The target is the HigB toxin protein from Actinomycetes.

Target sequence: MQIEYGDEDLRRLAEDRDITSLRWERAVIAAYRKKLQIVDGAMDMRDLRAMRSVGLERIDTGSAENCYSIRLNEGYRLAFALRLEDADLVVVVLELVDVSVKGGVR

Starting nanobody (VHH): QVQLQESGGGLVQPGGSLRLSCAASGFTFSLYSMRWYRQAPGEEREFVAFIGLIGGNTNYADSVKGRFTISRDNGKNTLYLQMNSLKPEDTAVYFCVAEGSRSGGSWGQGTQVTVSS

Predicted complex (target, then binder):
């Protein structure tokens, strides 16, 4: 599937392996890069859904966008939207979500 | 065409408060992380605050932590910056930024914040 980015830091981390970020631990960044390769290599969402270790889940954001997440590690998930552009499926990478902090939005 | 328009700046005394707004159009606002930057005269632009798609993912420059709060309303395509306990050092033009593949690093025109006695 084609990949686009809603976040510049996530785009830079994906496109240059030498780039670091203070927003996340190194292990989270490594997991992010690894899971992106899986998403890039998938033909469609059925491929991701069939991979139980990926832990594909739908996110209800209250918006019209089709949003999903996949597991990075115990503490983080990768959130993305799925869009159809000229008959091509496009994954828009949105956010690395800290799921260890339940109700963390205060 | 990506468009960002900041508002809410002004002159305020030290210790005062302001709320900045950034109206967004020409892109799917809900799919992009958003940032505030500021620039004082003769200085380079400085990161202020970040907010992700799910409003719990925020980050702030050390100089504004505990005083500034970034928020967004995806239903109104609007980004906010609540600025409390303002200091003369906060005097700058404030810019909102949408950064990502389709946004191309689009910036608004800026809104002036002046903190002075």
């Amino acid at each position: 599937m084609q990949i686009e980015y809603g976040d510049e830091d996530l785009r830079r981390l994906a496109e240059d392996r030498d780039i670091t970020s203070l927003r996340w631990e190194r292990a989270v960044i490594a997991a992010y890069r690894k899971k992106l390769q899986i998403v890039d290599g998938a033909m469609d969402m059925r491929d991701l859904r069939a991979m139980r270790s990926v832990g594909l889940e739908r996110i209800d954001t209250g918006s019209a966008e089709n949003c999903y997440s996949i597991r990075l590690n115990e503490g983080y998930r990768l959130a993305f939207a799925l869009r159809l552009e000229d008959a091509d499926l496009v994954v828009v990478v949105l956010e690395l979500v800290d799921v260890s902090v339940k109700g963390g939005v205060r | 065409q990506v468009q960002l328009q900041e508002s809410g700046g002004g002159l305020v005394q030290p210790g005062g408060s302001l709320r900045l707004s950034c109206a967004a159009s020409g892109f799917t606002f809900s799919l992009y992380s958003m940032r505030w930057y500021r620039q004082a005269p003769g200085e380079e632009r400085e990161f202020v605050a970040f907010i992700g798609l799910i409003g719990g993912n925020t980050n702030y420059a050390d100089s504004v932590k505990g005083r500034f709060t970034i928020s967004r309303d995806n239903g109104k395509n609007t980004l906010y910056l609540q600025m409390n306990s303002l200091k003369p050092e906060d005097t700058a033009v404030y810019f909102c930024v949408a950064e990502g593949s389709r946004s191309g690093g689009s910036w608004g025109q800026g809104t002036q914040v002046t903190v002075s006695s």

None of these binders has been made or tested, so every structure and binding effect here is a prediction.

Round 1 tries S33L in the nanobody's CDR1 (numbering is sequential along each chain). The takeaway is that predicted binding deteriorates. The mutation trades a small hydroxyl side chain for a larger, greasy one, but neither version settles on the target in a reliable orientation, so there are no contacts to explain the drop. The starting design remains the reference, meaning the best design so far and the one each new mutation is made on.

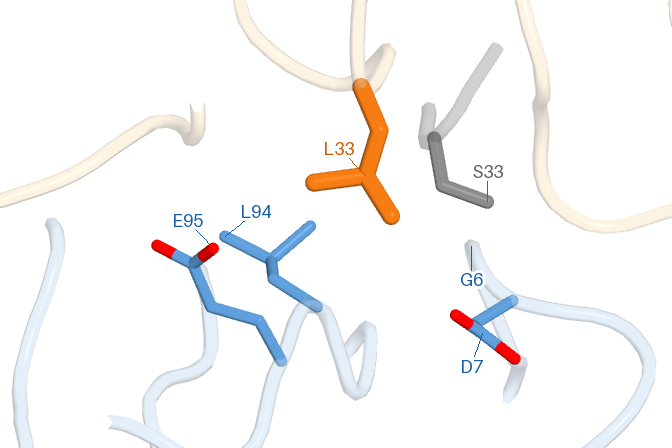
S33L near target G6, D7, L94 and E95, with the old side chain in gray, the new one in orange and the target's residues in blue. Each close-up shows one of several predicted models, with close polar atoms joined by dashes; the text counts only contacts that most of the models share.

In round 2, the G56Y variant is predicted to bind worse than the reference. This puts an aromatic ring in CDR2 where there was no side chain, and it restricts a flexible piece of backbone. The docking is uncertain before and after, so I can't tie either effect to the result. G56 stays.

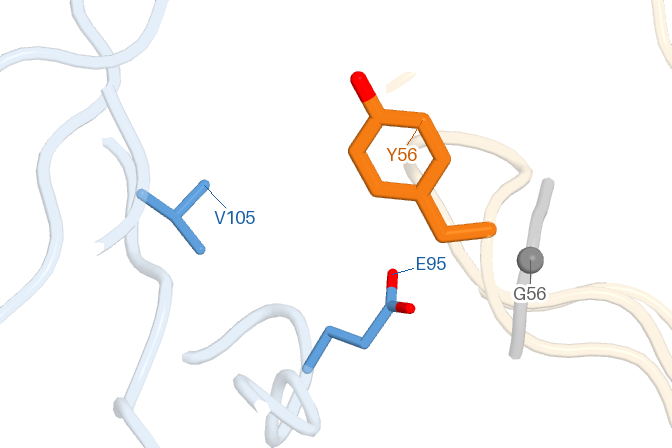
G56Y with target residues E95 and V105.

Round 3 takes S101T in CDR3, which ranks below the reference for predicted binding. Threonine keeps the hydroxyl and adds a methyl branch next to the backbone. It is a modest chemical change, and without a trustworthy model of either complex, its cost goes unexplained. The serine is retained.

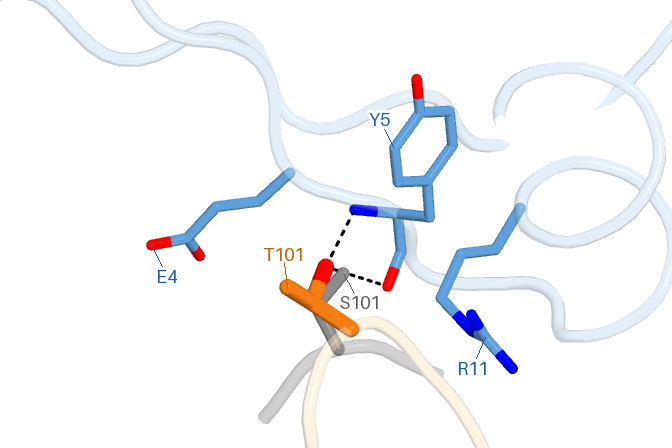
S101T alongside target E4, Y5 and R11.

R102K, the CDR3 mutation in round 4, is expected to leave affinity about where it is. Lysine preserves the positive charge while offering fewer hydrogen-bond donors than arginine. The binder still has no well-defined placement, so the tie says little about what this position needs. The reference keeps R102.

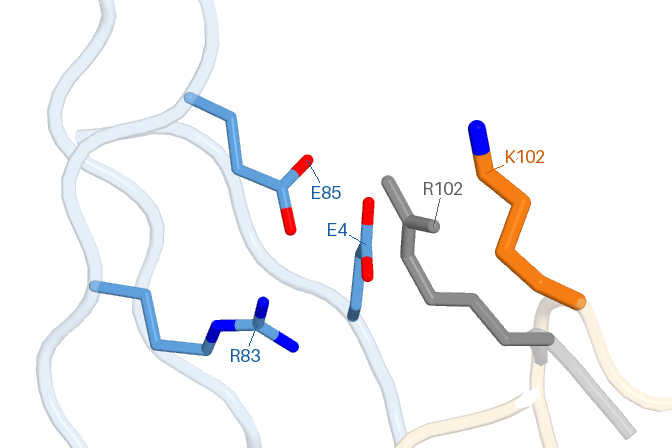
R102K with target E4, R83 and E85.

For round 5 the mutation is R35L, at the end of CDR1, and the call on predicted binding is weaker than the reference. A long, positively charged side chain becomes a neutral, hydrophobic one. Neither model is certain enough to show what that does at the interface, and the mutation is dropped.

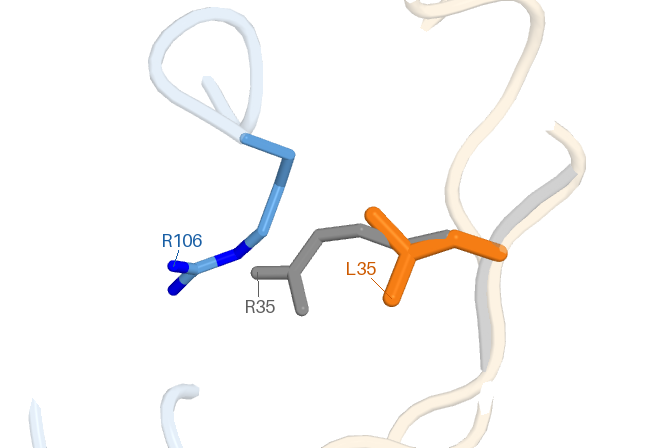
R35L near target R106, with the old binder superimposed on the new pose.

Round 6 puts L53A into CDR2, and with it the binder is predicted to outbind the reference by a wide margin. There is now a credible complex to look at. A53 rests against L94 on a target strand, and its backbone hydrogen bonds to target E95. Elsewhere, binder S33 meets target G6 and D7, while binder S101 and R102 engage the target's N-terminal strand.

My inference is that leucine is too bulky to let CDR2 lie this close to the target, whereas alanine's methyl group fits and still offers a little hydrophobic contact. The L53 version has no dependable pose, so a clash can't be confirmed. L53A is carried forward as the new reference.

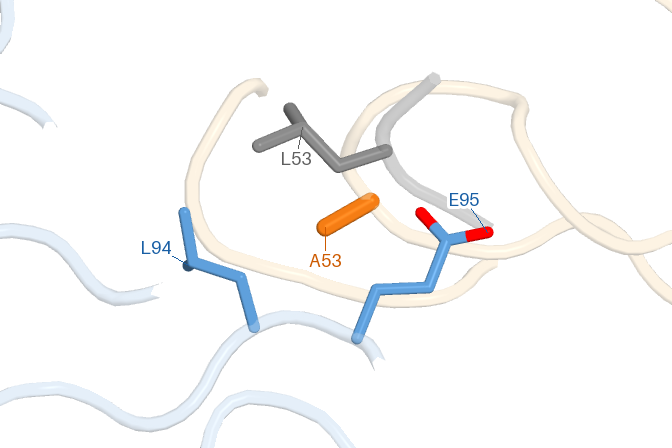
L53A beside target L94 and E95.

Round 7 tests R102Y in CDR3, and the upshot is that predicted binding holds steady. Arginine lies against target E4 and forms salt bridges with E4 and E85, while tyrosine makes no lasting contact with the target. Those salt bridges look valuable, yet losing them has no clear cost. One possibility is that exposed charges are nearly as well satisfied by water as by each other. R102 stays.

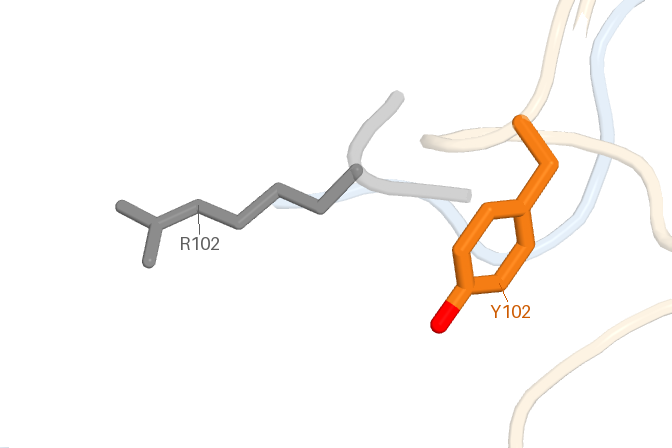
R102Y with the old binder superimposed on the new pose and no target residue close enough to draw.

Round 8 moves next door to S101R, a variant predicted to bind much like the reference. S101 hydrogen bonds to the backbone of target Y5 through both its own backbone and its hydroxyl. Arginine only grazes Y5, and binder R102 also loses its salt bridges to target E4 and E85. The contacts alone would suggest a loss, so the tie hints that this part of CDR3 contributes less than it appears to. The mutation is not kept.

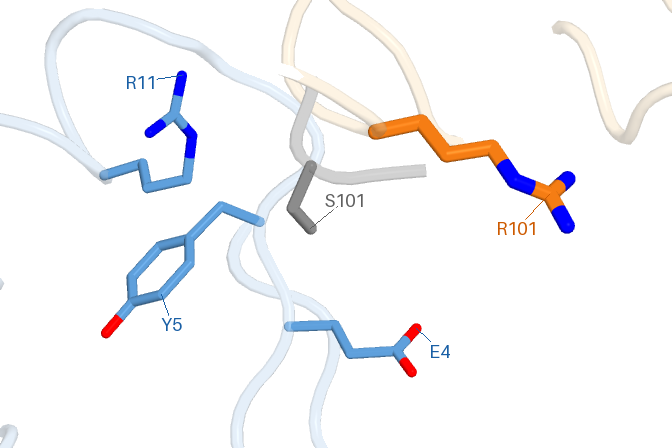
S101R with target E4, Y5 and R11.

Set against the reference, round 9's S33H in CDR1 ranks far lower for predicted binding. S33 makes a backbone-to-backbone hydrogen bond with target G6, and it both nestles against and hydrogen bonds to D7 in the same loop. With histidine, the model can no longer place the binder reliably.

Backbone pairing needs the two chains close together, which probably leaves room for a serine but not a ring. That would also fit the predicted loss with leucine in round 1, although that comparison lacked a reliable pose. S33 is retained.

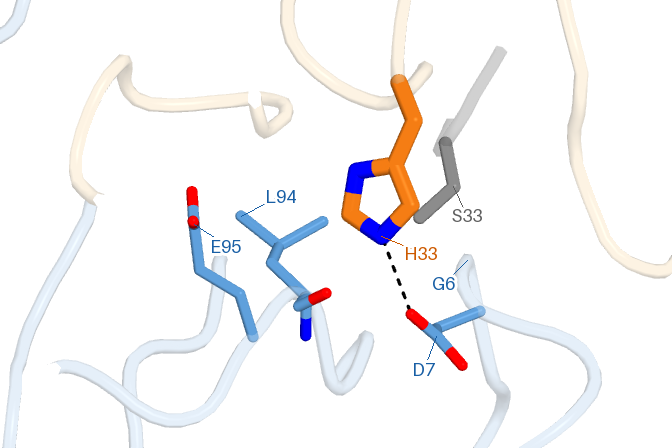
S33H among target G6, D7, L94 and E95.

Round 10 applies G56Y in CDR2 again, this time on top of L53A, and it is expected to raise affinity. Glycine offers only a backbone hydrogen bond to target E95. Tyrosine keeps that bond and lays its ring against target V97 and V105, so the gain plausibly comes from covering those hydrophobic side chains.

The same mutation was a predicted loss in round 2. It seems the ring only helps once the loop is seated, which is a good reason to retest mutations after a pose changes. The reference now carries L53A and G56Y.

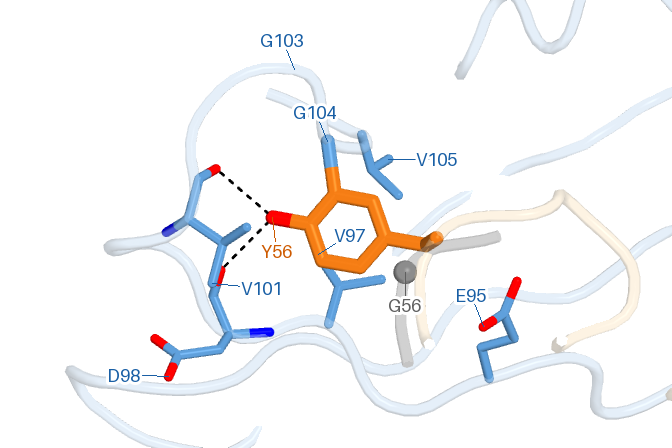
G56Y with target residues including E95, V97, D98 and V105.

Round 11 follows with Y56H, where the predicted binding call is essentially unchanged from the reference. Histidine preserves the backbone hydrogen bond to target E95 and still leans on V97. It gives up the V105 contact and picks up a hydrogen bond to the backbone of target D98. A smaller, more polar ring apparently does about the same job, which suggests that V105 is dispensable or that the new bond makes up for it. Y56 stays.

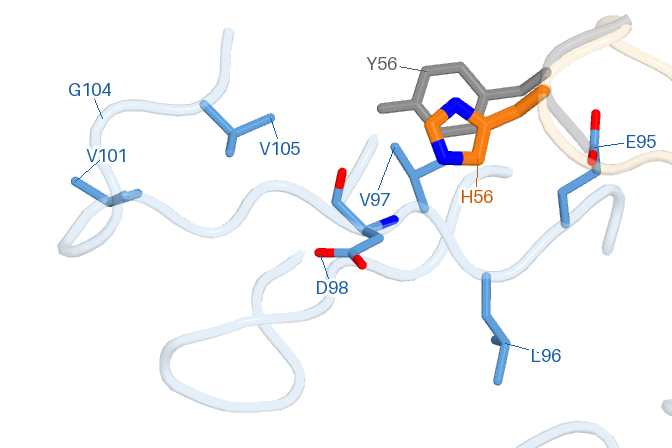
Y56H with target residues including E95, V97, D98 and V105.

With E99R in CDR3, the round 12 binder is predicted to underperform the reference. E99 sits near the like charge of target D7, touches E8 at the start of a helix, and hydrogen bonds to the E8 backbone. Arginine removes that repulsion and forms a salt bridge with E8. Binder R35 also gains a salt bridge to D7, and binder S33 gains a hydrogen bond to the G6 backbone.

On paper that is a better set of contacts, so they don't readily explain the result. Losing the bond to the E8 backbone may matter, or arginine may sit poorly within the binder itself. E99 is kept.

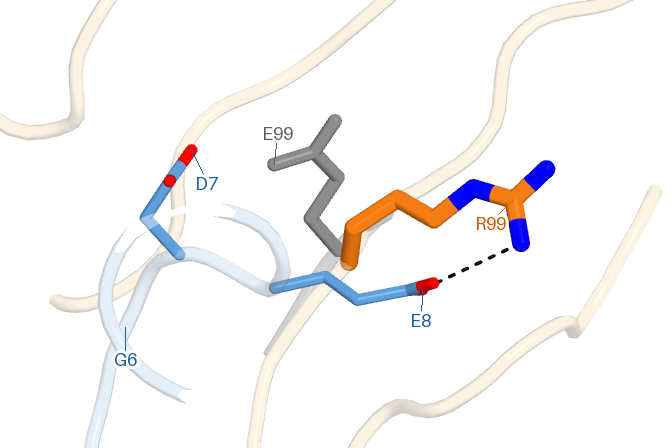
E99R next to target G6, D7 and E8.

Round 13 is G55S in CDR2, and the short version is that predicted binding deteriorates sharply. Serine keeps glycine's backbone hydrogen bond to target E95 and adds one through its hydroxyl, but its neighbors shift. Binder A53 comes off target L94 as binder I54 moves onto it, and binder Y56 loses both its backbone bond to E95 and its contact with V97.

Glycine can adopt backbone angles that other residues find costly, and this turn probably depends on that freedom. An extra hydrogen bond looks like poor compensation for disturbing the loop, and G55 stays.

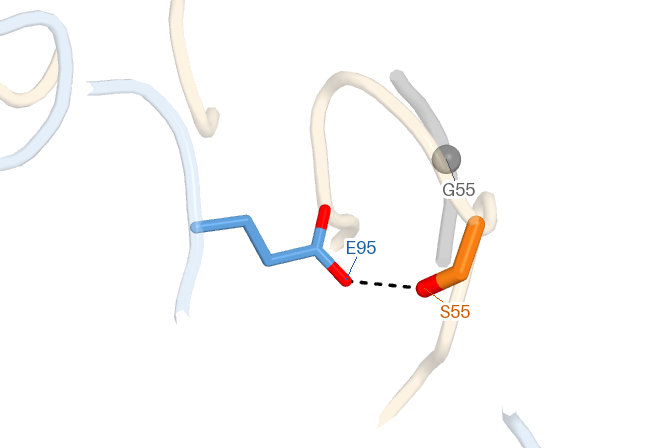
G55S beside target E95.

In round 14, the I54A variant in CDR2 is modelled as binding about as well as the reference. Isoleucine touches target T61 and E95, and its backbone hydrogen bonds to E95. Alanine keeps the T61 contact and the backbone bond. Around it, binder Y56 trades its contact with V105 for one with E95, and binder N74 gains a hydrogen bond to the T61 backbone. Either isoleucine's bulk is doing little or these adjustments offset its removal. The reference is unchanged.

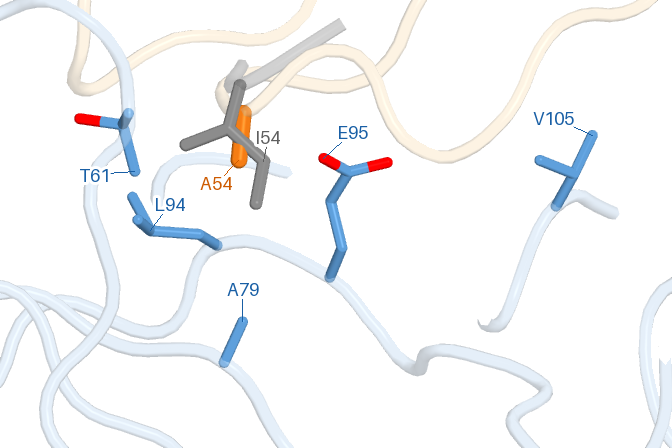
I54A with target T61, A79, L94, E95 and V105.

Round 15 tries I54L at the same position, and it ranks above the reference for predicted binding. The backbone bond to target E95 remains, but the side chain now lies against L94 instead of T61 and E95. Binder Y56 also gains contact with E95, though it does that in the alanine variant too, with no predicted benefit.

Leucine and isoleucine are the same size, so shape is the likely difference. Leucine branches one carbon farther from the backbone, which may let it fit more snugly against the hydrophobic L94. I54L joins L53A and G56Y in the reference.

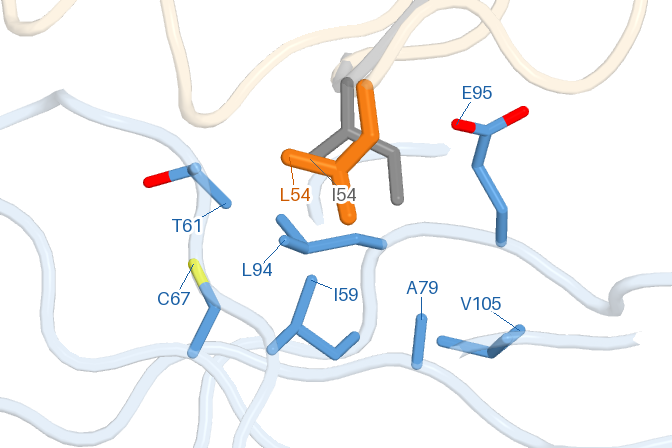
I54L with target residues including I59, T61, L94 and E95.

L54V, in round 16, is expected to lower affinity. Valine retains the backbone bond to target E95 and still reaches L94, while also touching T61. Simply contacting L94 therefore can't be the whole story. Like isoleucine, valine branches right next to the backbone, and it is shorter than leucine, so it may fill the space less well. L54 stays.

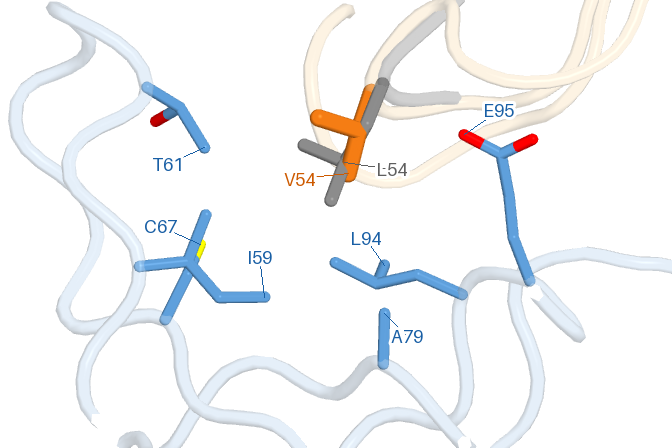
L54V with target residues including T61, A79, L94 and E95.

Round 17 returns to CDR1 with Y32K, and the call is no real change in predicted binding. Tyrosine sits against target G6, whereas lysine only brushes Y5 and G6. Binder R35 loses its salt bridge to target D9, binder S101 loses its backbone pairing with Y5, and binder R102 ends up near the like charge of target R11. The contacts don't explain why all this is tolerated, but as in rounds 7 and 8, some polar contacts on this side appear expendable. Y32 is retained.

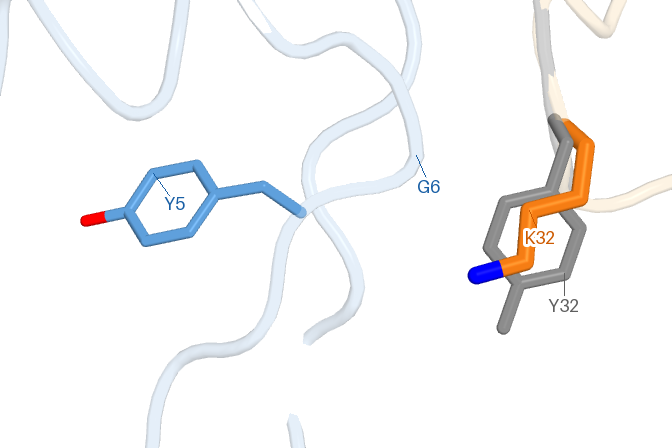
Y32K near target Y5 and G6.

Round 18 gives the binder L54H in CDR2, with which it is predicted to fall short of the reference. Histidine keeps the backbone bond to target E95 but rests on T61 instead of L94. Binder L31 also loses its contact with target R83. A flat, polar ring is probably a poorer partner than leucine for this hydrophobic spot, and the mutation is dropped.

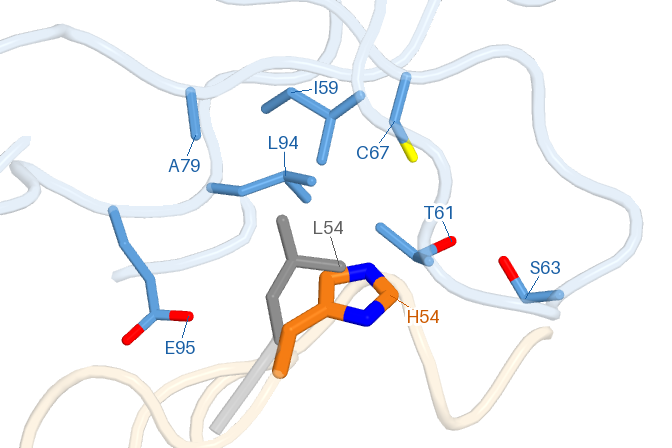
L54H with target residues including T61, S63, L94 and E95.

Round 19 tests Y56S in CDR2, and the takeaway is that predicted binding gets worse. Serine keeps the backbone hydrogen bond to target E95 but loses the ring's contacts with E95 and V97. That fits the other results in this pose: tyrosine and histidine both reach V97, while glycine and serine don't and are predicted to bind less well than tyrosine. Y56 stays.

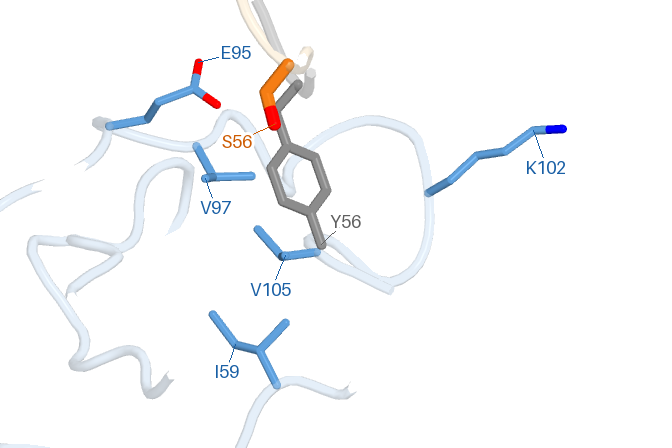
Y56S with target residues including E95, V97 and V105.

The best design overall is the one from round 15, carrying L53A, I54L and G56Y. It is predicted to bind far better than the starting nanobody, and its modelled interface is confident.

Final sequence: QVQLQESGGGLVQPGGSLRLSCAASGFTFSLYSMRWYRQAPGEEREFVAFIGALGYNTNYADSVKGRFTISRDNGKNTLYLQMNSLKPEDTAVYFCVAEGSRSGGSWGQGTQVTVSS

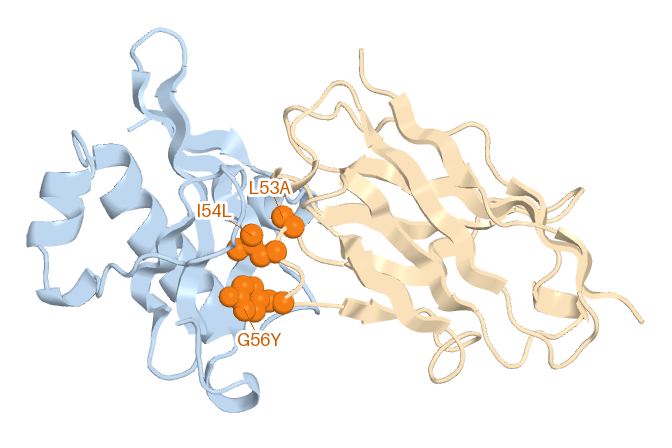
The whole final complex, with the target in pale blue, the binder in pale orange and the side chains that differ from the start as orange spheres.

For this target, the predictions favor a CDR2 that lies close along the strand from L94 to V97, with the backbone of binder residues 54 to 57 hydrogen bonding to target E95. That works best with a small alanine at 53 and a leucine at 54, both against target L94, then glycine at 55 and a ring at 56 to cover target V97. Tyrosine and histidine do about equally well there.

In CDR1, the predictions favor a small serine at 33, paired with target G6 and D7. Binder L31 against target E65, R83, V92 and L94, F50 against target R23, and N57 bonding to target E95 and L96 round out the interface, though none of the three was varied. R35, which forms a salt bridge with target D9, was only replaced before there was a reliable pose, and predicted binding fell. Positions 32, 101 and 102 are more forgiving, each accepting a very different side chain in the docked binder.

The models argue against bulk at 33 or 53, even a small side chain at 55, valine or histidine in place of L54, losing the ring at 56, and reversing the charge at 99. Overall, they reward loop shape and close hydrophobic fit more consistently than added salt bridges or hydrogen bonds.